Side-chain swaps in a minibinder against a UPF0102 protein

The target was UPF0102 protein SAMN05216578_11261, from Gammaproteobacteria: MVSGRRTLRQISGDQAERHAEQLLLGAGMRLLARNYRCKQGELDLVMRDADTVVFVEVRYRRRDLWGDAAETVDWRKQKRVIAAAHHYLLTHPHLANQPCRFDVIAAIGDPADPASYRWLREAFTC

The starting binder was a helical miniprotein of 66 residues: MPEIMRRHIELANAWLAAETADEYRKVLARLERLKREKEGDPQWPNLGAFYRLLKKYLQVSIKAAE

Structure prediction before any mutation:
């Protein structure tokens, strides 16, 4: 174990998820679920924005140099996120007739720096 | 109602497994049949978002695969 190596590369996706959650709570949303998992896929955060159920994907990218390749593979991951959202609504029927959307919180560069976070509202269509 | 929930999960799984436009169209036809079978069910309005969400992304999938 390298002492003092809690640098940028050691910061986990859990830290990025915690920062993203805090950002969304600060914007007035309510947390419904963290790390929802089903056979079809998983959801990083499920939030409530007034009547809207918001499914949030938290992404960490070290640099934009590889962003195009990650975006190209994104459709298969998007299908699994959408299927997990579908499963979430099936298991929470009191939310089933509410509007929903998919947002992305992207952390680019230093995940410990709040300025590294971008909130992409409605990043893919419902 | 475990049965309607199970049937929607099966449709979502079929969507995930599908790759061609024809496969997606078959899943969409199954979804439309389920909707017709459940018209008038007191629980269907509460599950309407499932129908709308899956239908939308089946249609997106068909366009992408054509």
């Amino acid at each position: 174990m390298v002492s003092g190596r809690r640098t940028l590369r050691q910061i986990s996706g859990d830290q990025a998820e915690r920062h993203a959650e805090q950002l969304l709570l600060g914007a007035g949303m309510r947390l419904l679920a963290r790390n929802y998992r089903c056979k079809q896929g998983e959801l990083d955060l499920v939030m409530r924005d007034a009547d809207t159920v918001v499914f949030v994907e938290v992404r960490y990218r070290r640099r934009d140099l590889w962003g195009d390749a990650a975006e190209t593979v994104d459709w298969r991951k998007q299908k699994r996120v959408i299927a997990a959202a579908h499963h979430y609504l099936l298991t929470h029927p009191h939310l089933a007739n509410q509007p929903c959307r998919f947002d992305v919180i992207a952390a680019i560069g230093d995940p410990a720096d709040p300025a590294s976070y971008r909130w992409l509202r409605e990043a893919f269509t419902c | 109602m475990p049965e309607i929930m199970r049937r929607h999960i099966e449709l979502a799984n079929a969507w995930l497994a599908a790759e061609t436009a024809d496969e997606y169209r078959k899943v969409l036809a199954r979804l439309e049949r389920l909707k017709r079978e459940k018209e008038g069910d007191p629980q269907w309005p509460n599950l309407g978002a499932f129908y709308r969400l899956l239908k939308k992304y089946l249609q997106v999938s068909i366009k992408a695969a054509e």

The site centred on a helical stretch of the target from W75 to T91, with nearby loop residues including Q40, N97 and C126. The binder met it mainly with its first and third helices. All structures and outcomes described here were computed from models of the interface, and none was measured. Each design carried one swap and was compared with the parent, the best design up to that point.

The first design put L54R into the binder's third helix, and predicted affinity was lower. Leucine had only grazed target H86, whereas arginine packed against it and formed a hydrogen bond. Elsewhere, binder N13 and L16 lost packing on target Q40 and A83 respectively, which may have outweighed the new bond.

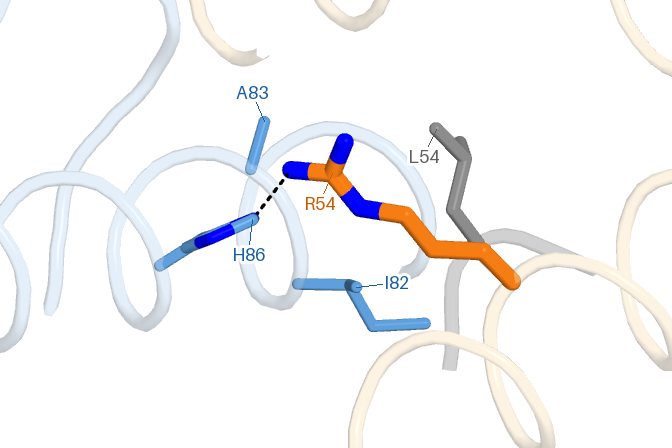
L54R is shown with the old side chain in gray, the new one in orange, and target I82, A83 and H86 in blue. Throughout, dashed lines are the polar contacts of just the one model drawn; only those that persist from model to model count as bonds in the text.

L16Q, in the first helix, had a negative predicted effect. Leucine had rested against target Q40, K79, R80 and A83. Glutamine hydrogen-bonded to the Q40 backbone but kept its packing only on that residue, suggesting that a polar amide was a poor substitute for a nonpolar surface here.

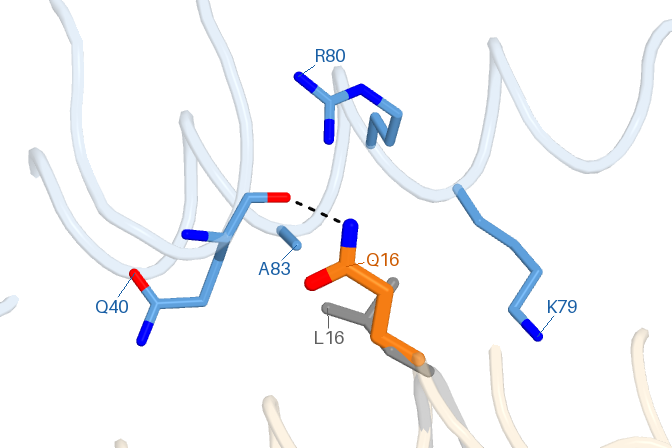
L16Q is shown with target Q40, K79, R80 and A83.

With S61V in the third helix, predicted affinity was much higher. Serine had scarcely reached target W75, while valine packed against it, plausibly because its methyl groups suit an indole ring better than a hydroxyl does. The pose also shifted: binder E19 gained a salt bridge to target R76, while binder M5 and I9 lost some packing. This design became the parent.

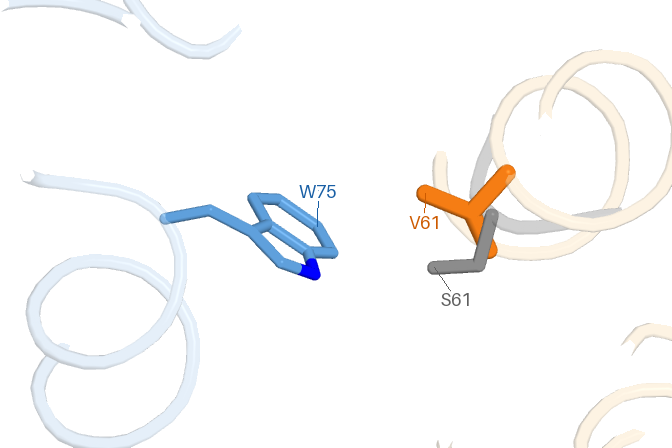
S61V is shown beside target W75, with the old binder overlaid on the new pose.

L47Y, early in the third helix, made the design less likely to bind, by the model. Leucine had touched target L89, L90 and A96, but tyrosine retained only L90, and the backbone hydrogen bond between binder N46 and target N97 disappeared. The larger, rigid ring probably fitted this nonpolar patch less well.

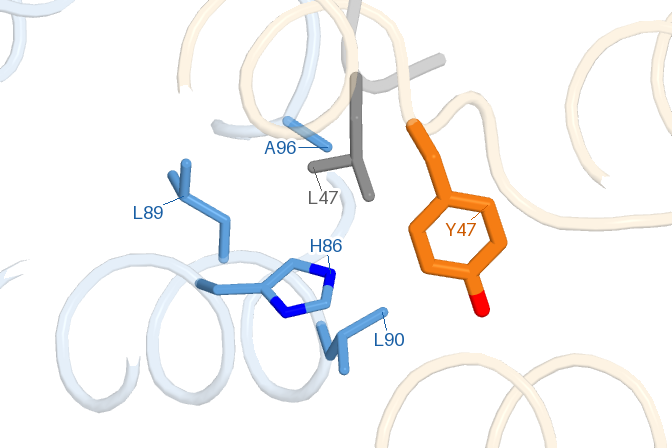
L47Y is shown with target H86, L89, L90 and A96.

W15F in the first helix left predicted affinity about the same, so the parent stayed. Phenylalanine kept the packing on target K79 and I82 but gave up target W75 and a hydrogen bond to the K79 backbone. Binder Y57 picked up contacts with target W75 and Q78, perhaps compensating for the smaller ring.

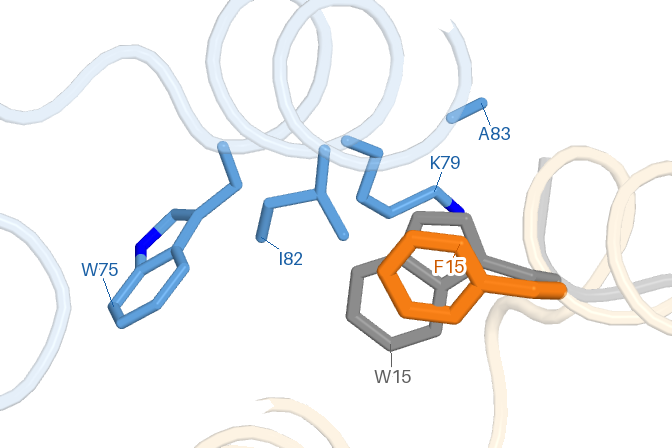
W15F is shown with target W75, K79, I82 and A83.

At the same position, W15E had a strongly negative predicted effect. Glutamate packed only on target K79, losing target W75 and I82 along with both hydrogen bonds. Given the phenylalanine result, the position seemed to need a bulky nonpolar group more than a charge opposite to that of the nearby lysine.

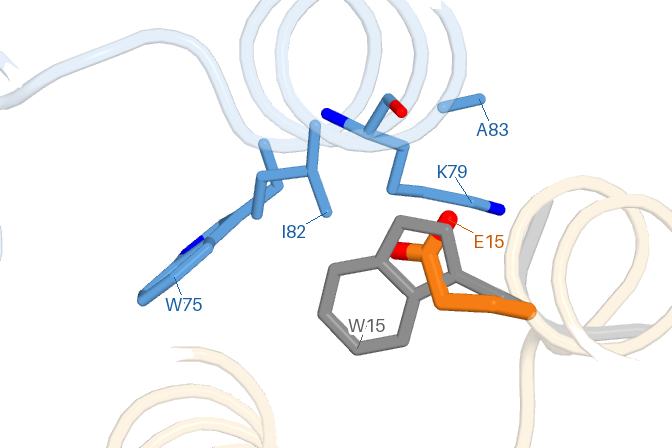
W15E is shown with target W75, K79, I82 and A83.

The next design carried N46F, near the start of the third helix, and its predicted affinity was lower. Asparagine had packed on target N97, with a hydrogen bond joining their backbones. Phenylalanine lay against target L90 and A96 instead, and binder E19 lost its salt bridge. The new nonpolar contacts apparently did not repay those losses.

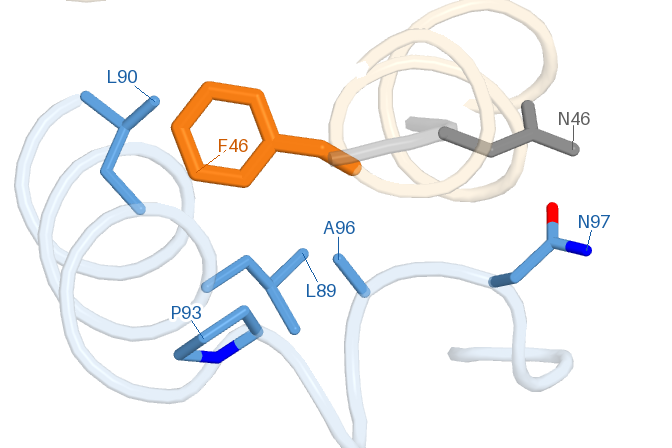
N46F is shown with target L89, L90, P93, A96 and N97.

A18Q, in the loop after the first helix, lowered predicted affinity. Both residues hydrogen-bonded to target K79 through their own backbone, so the local contact did not explain the result. The cost may have been indirect, since binder W15 and Y24 both lost contact with target W75.

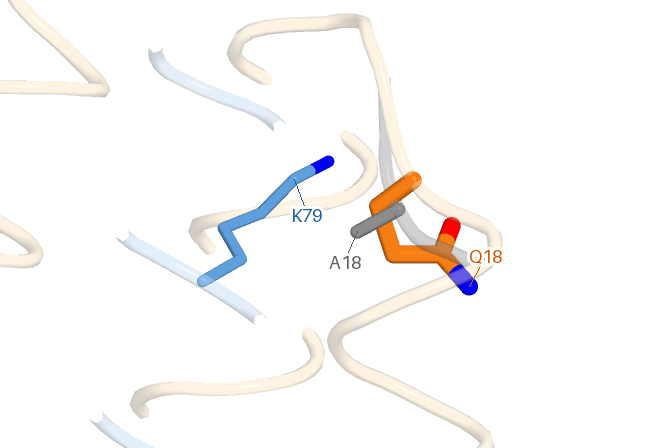
A18Q is shown beside target K79.

For F50L in the third helix, the predicted effect was negative. Phenylalanine had spanned target I82, A85, H86, L89 and C100, while leucine reached H86, L89 and L90. Binder L47 also lost its packing on target L89 and L90, so the swap may have cost a neighbour's contacts as well as its own.

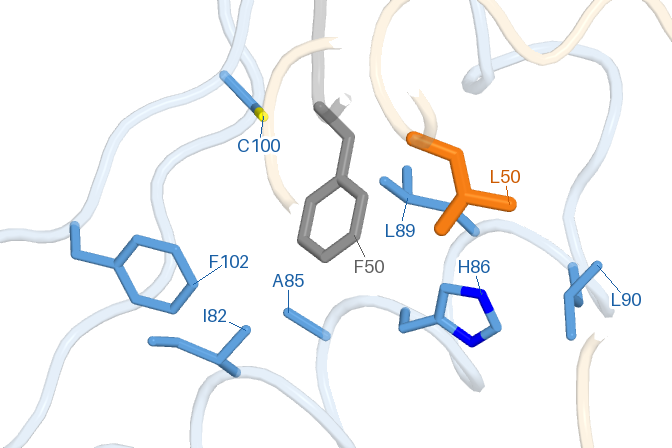
F50L is shown with target I82, A85, H86, L89, L90, C100 and F102.

L16F in the first helix made the design far less likely to bind, by the model. The ring still met target Q40, R80 and A83 but no longer packed on K79, and neighbouring binder W15 lost contact with target W75. Together with the glutamine result, this suggested that leucine's shape mattered along with its nonpolar character.

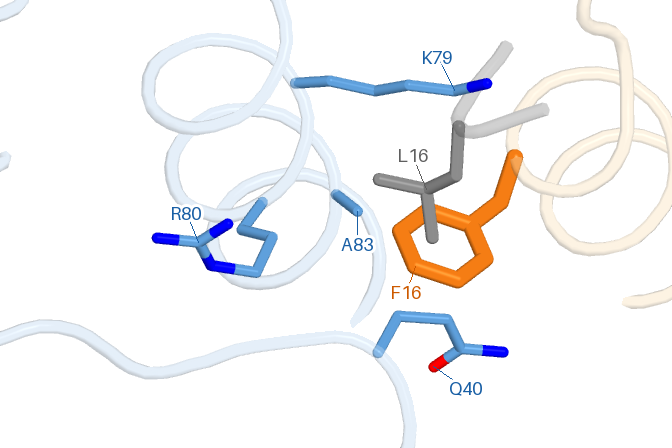
L16F is shown with target Q40, K79, R80 and A83.

M5Q, early in the first helix, had a roughly neutral predicted effect and was not kept. Methionine had packed on target L90, which glutamine hardly touched, and binder H8 lost its packing on target H86. These contacts seemed to contribute little in this parent.

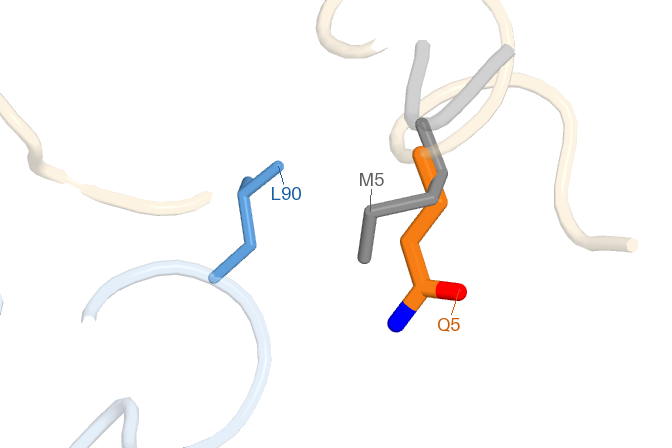
M5Q is shown beside target L90.

With L53A in the third helix, predicted affinity was much lower. Leucine had packed on target C100 and F102, whereas alanine made no lasting contact with the target. Shortening the side chain probably left a nonpolar space unfilled, and the salt bridge from binder E19 to target R76 was lost too.

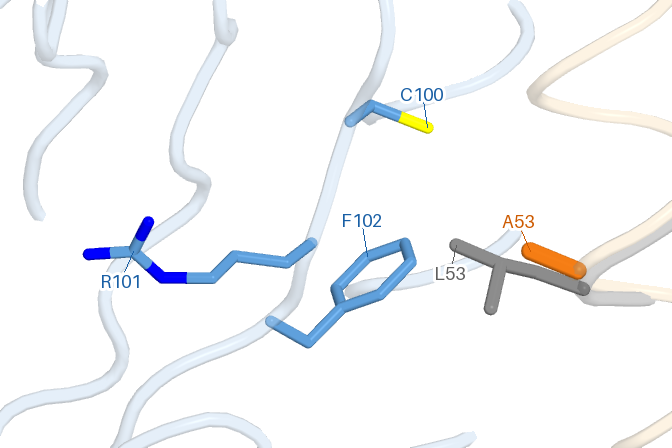
L53A is shown with target C100, R101 and F102.

With F50A in the same helix, predicted affinity was higher. Alanine touched only target L89 and L90, much less than phenylalanine had covered. However, binder I9 gained packing on target H87, binder A49 on target L89, and binder N13 formed a hydrogen bond to target Q40. Removing the ring may have let the surrounding residues settle more favorably. This design, which retained S61V, became the parent.

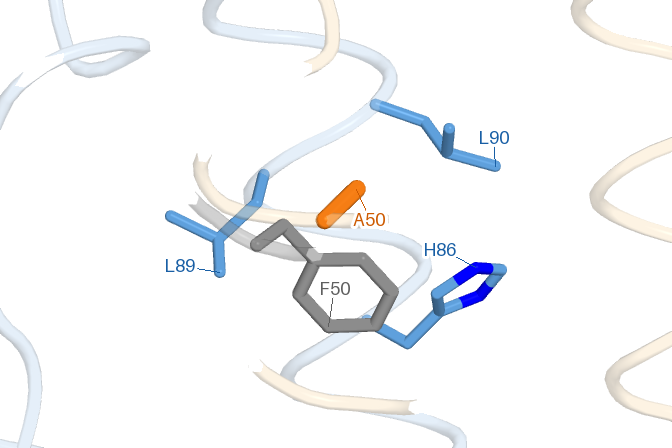
F50A is shown with target H86, L89 and L90, with the old binder overlaid on the new pose.

H8V in the first helix had a negative predicted effect. Histidine had hydrogen-bonded to target H86 and packed on both H86 and L90. Valine kept only the L90 contact, and binder I9 lost target H87. A short side chain without polar atoms was presumably unable to replace histidine's reach and bonding.

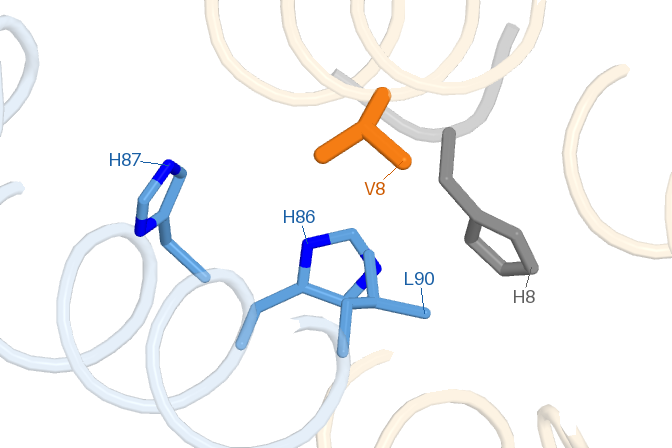
H8V is shown with target H86, H87 and L90.

Y57A, in the third helix, left the design about as likely to bind, by the model, and was not carried forward. Alanine kept target I82 but lost target F102 and F124, including a hydrogen bond to the F124 backbone. New contacts from binder L53 to target C100 and C126, and from binder Y24 to target W75, may have made up the difference.

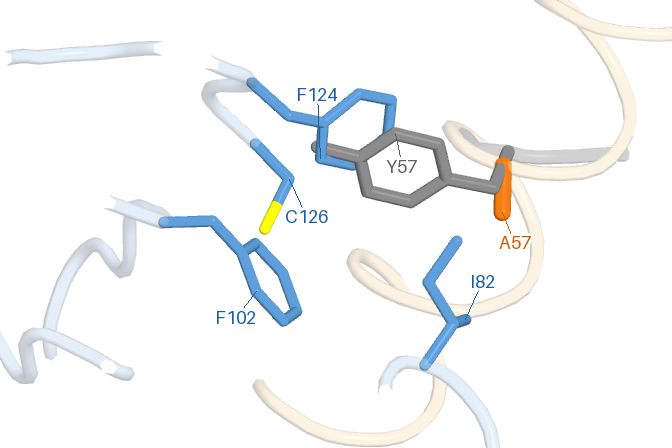
Y57A is shown with target I82, F102, F124 and C126.

A50M in the third helix gave much lower predicted affinity. Methionine reached target A85, H86 and L89, where alanine had met L89 and L90. Binder I9 and A49 lost packing, and binder R52 lost its hydrogen bond to the backbone of target A96. Extra bulk here again seemed to come at other residues' expense, although size alone could not explain why leucine had fared worse than phenylalanine.

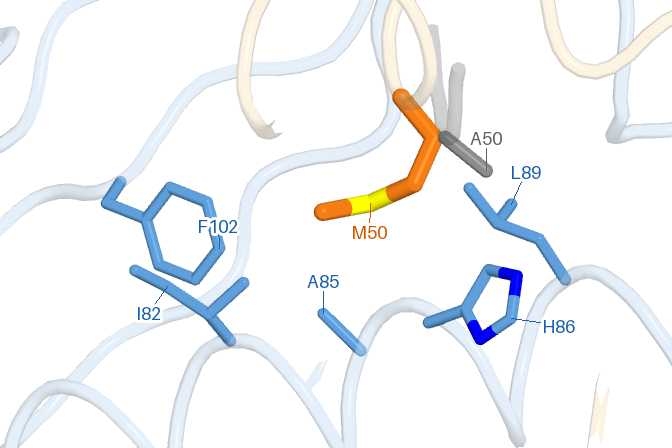
A50M is shown with target I82, A85, H86, L89 and F102, with the old binder overlaid on the new pose.

K26E reversed a charge in the second helix, and predicted affinity was essentially unchanged. Neither lysine nor glutamate held a contact with the target, as would be expected of a position outside the interface. The parent was retained.

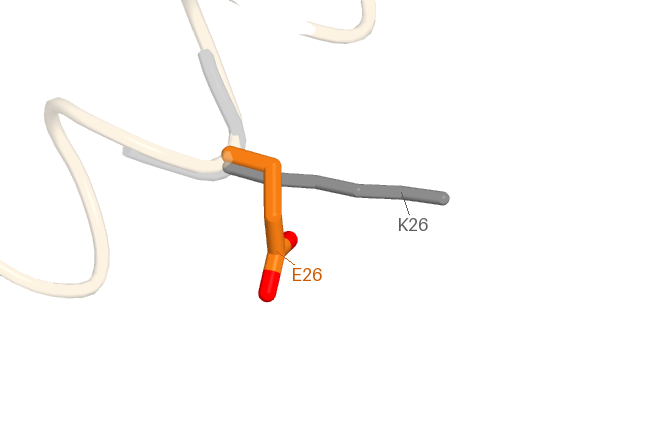
K26E is shown with no target residue near enough to be drawn.

For A49L in the third helix, the predicted effect was about neutral. Leucine preserved alanine's contacts with target L89 and A96 and added packing on target L95, Q98 and C100. The contacts did not explain why this brought no benefit, and the parent kept its alanine.

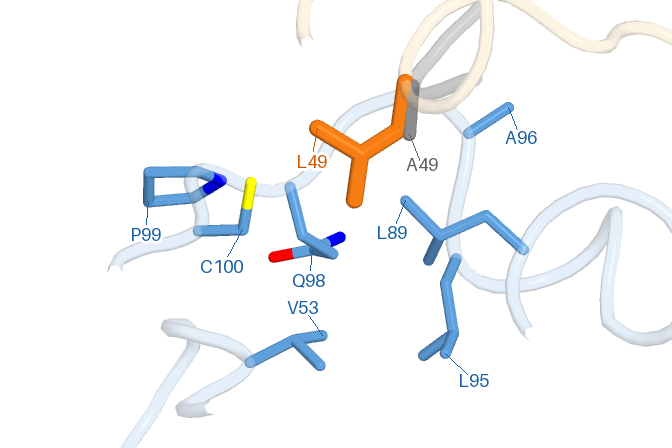
A49L is shown with target L89, L95, A96, Q98 and C100 among its neighbours.

Y57F in the third helix made little difference to predicted affinity and was not adopted. Phenylalanine packed on target I82, F102 and F124 just as tyrosine had, but lacked the hydroxyl that bonded to the F124 backbone. In agreement with the alanine result, that bond appeared dispensable.

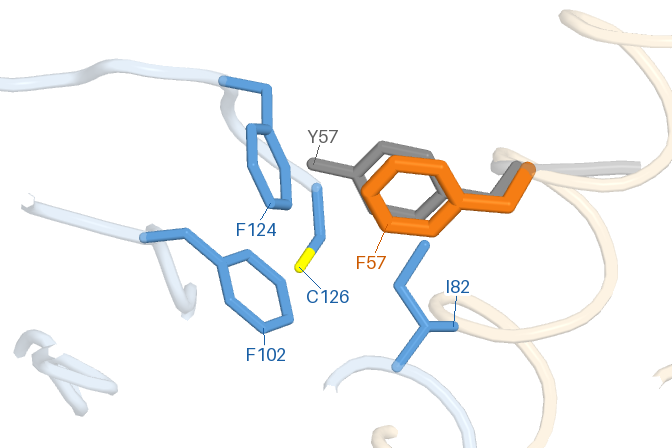
Y57F is shown with target I82, F102, F124 and C126.

The best design overall combined F50A and S61V. Its interface was modelled with confidence, and its predicted affinity was much higher than that of the start. Its sequence was: MPEIMRRHIELANAWLAAETADEYRKVLARLERLKREKEGDPQWPNLGAAYRLLKKYLQVVIKAAE

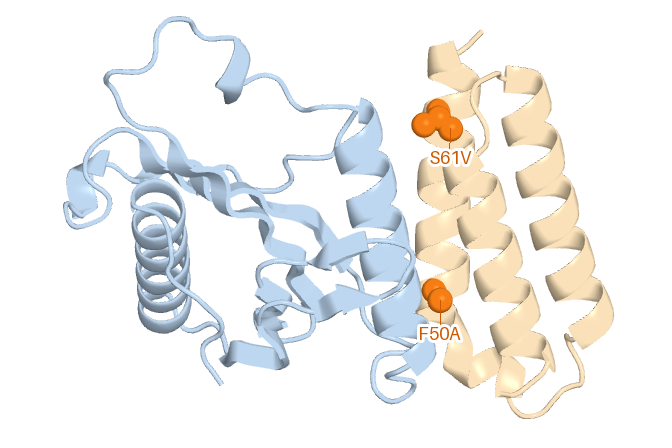
The whole final complex is shown with the target in pale blue, the binder in pale orange, and the changed binder side chains A50 and V61 as orange spheres.

Against this target, the predictions favored well-fitted nonpolar side chains along the helical stretch from W75 to L90. On the binder's first helix, that meant an aromatic residue at position 15 against target K79 and I82, leucine at 16 against target Q40, K79, R80 and A83, and histidine at 8 bonding to target H86. On the third helix, they favored leucine at 47 near target L90, leucine at 53 reaching target F102, valine at 61 on target W75, and a small alanine at 50. They also preferred the binder's A18 and N46 to the larger replacements tried.

The predictions weighed most heavily against glutamate at binder position 15, phenylalanine at 16, methionine at 50 and alanine at 53, and less heavily against glutamine at 16, tyrosine at 47 and arginine at 54. Binder positions 5, 26, 49 and 57 tolerated the swaps tested. Extra contacts at one position were no guarantee of higher predicted affinity, so a side chain was best judged by its effect on the whole interface.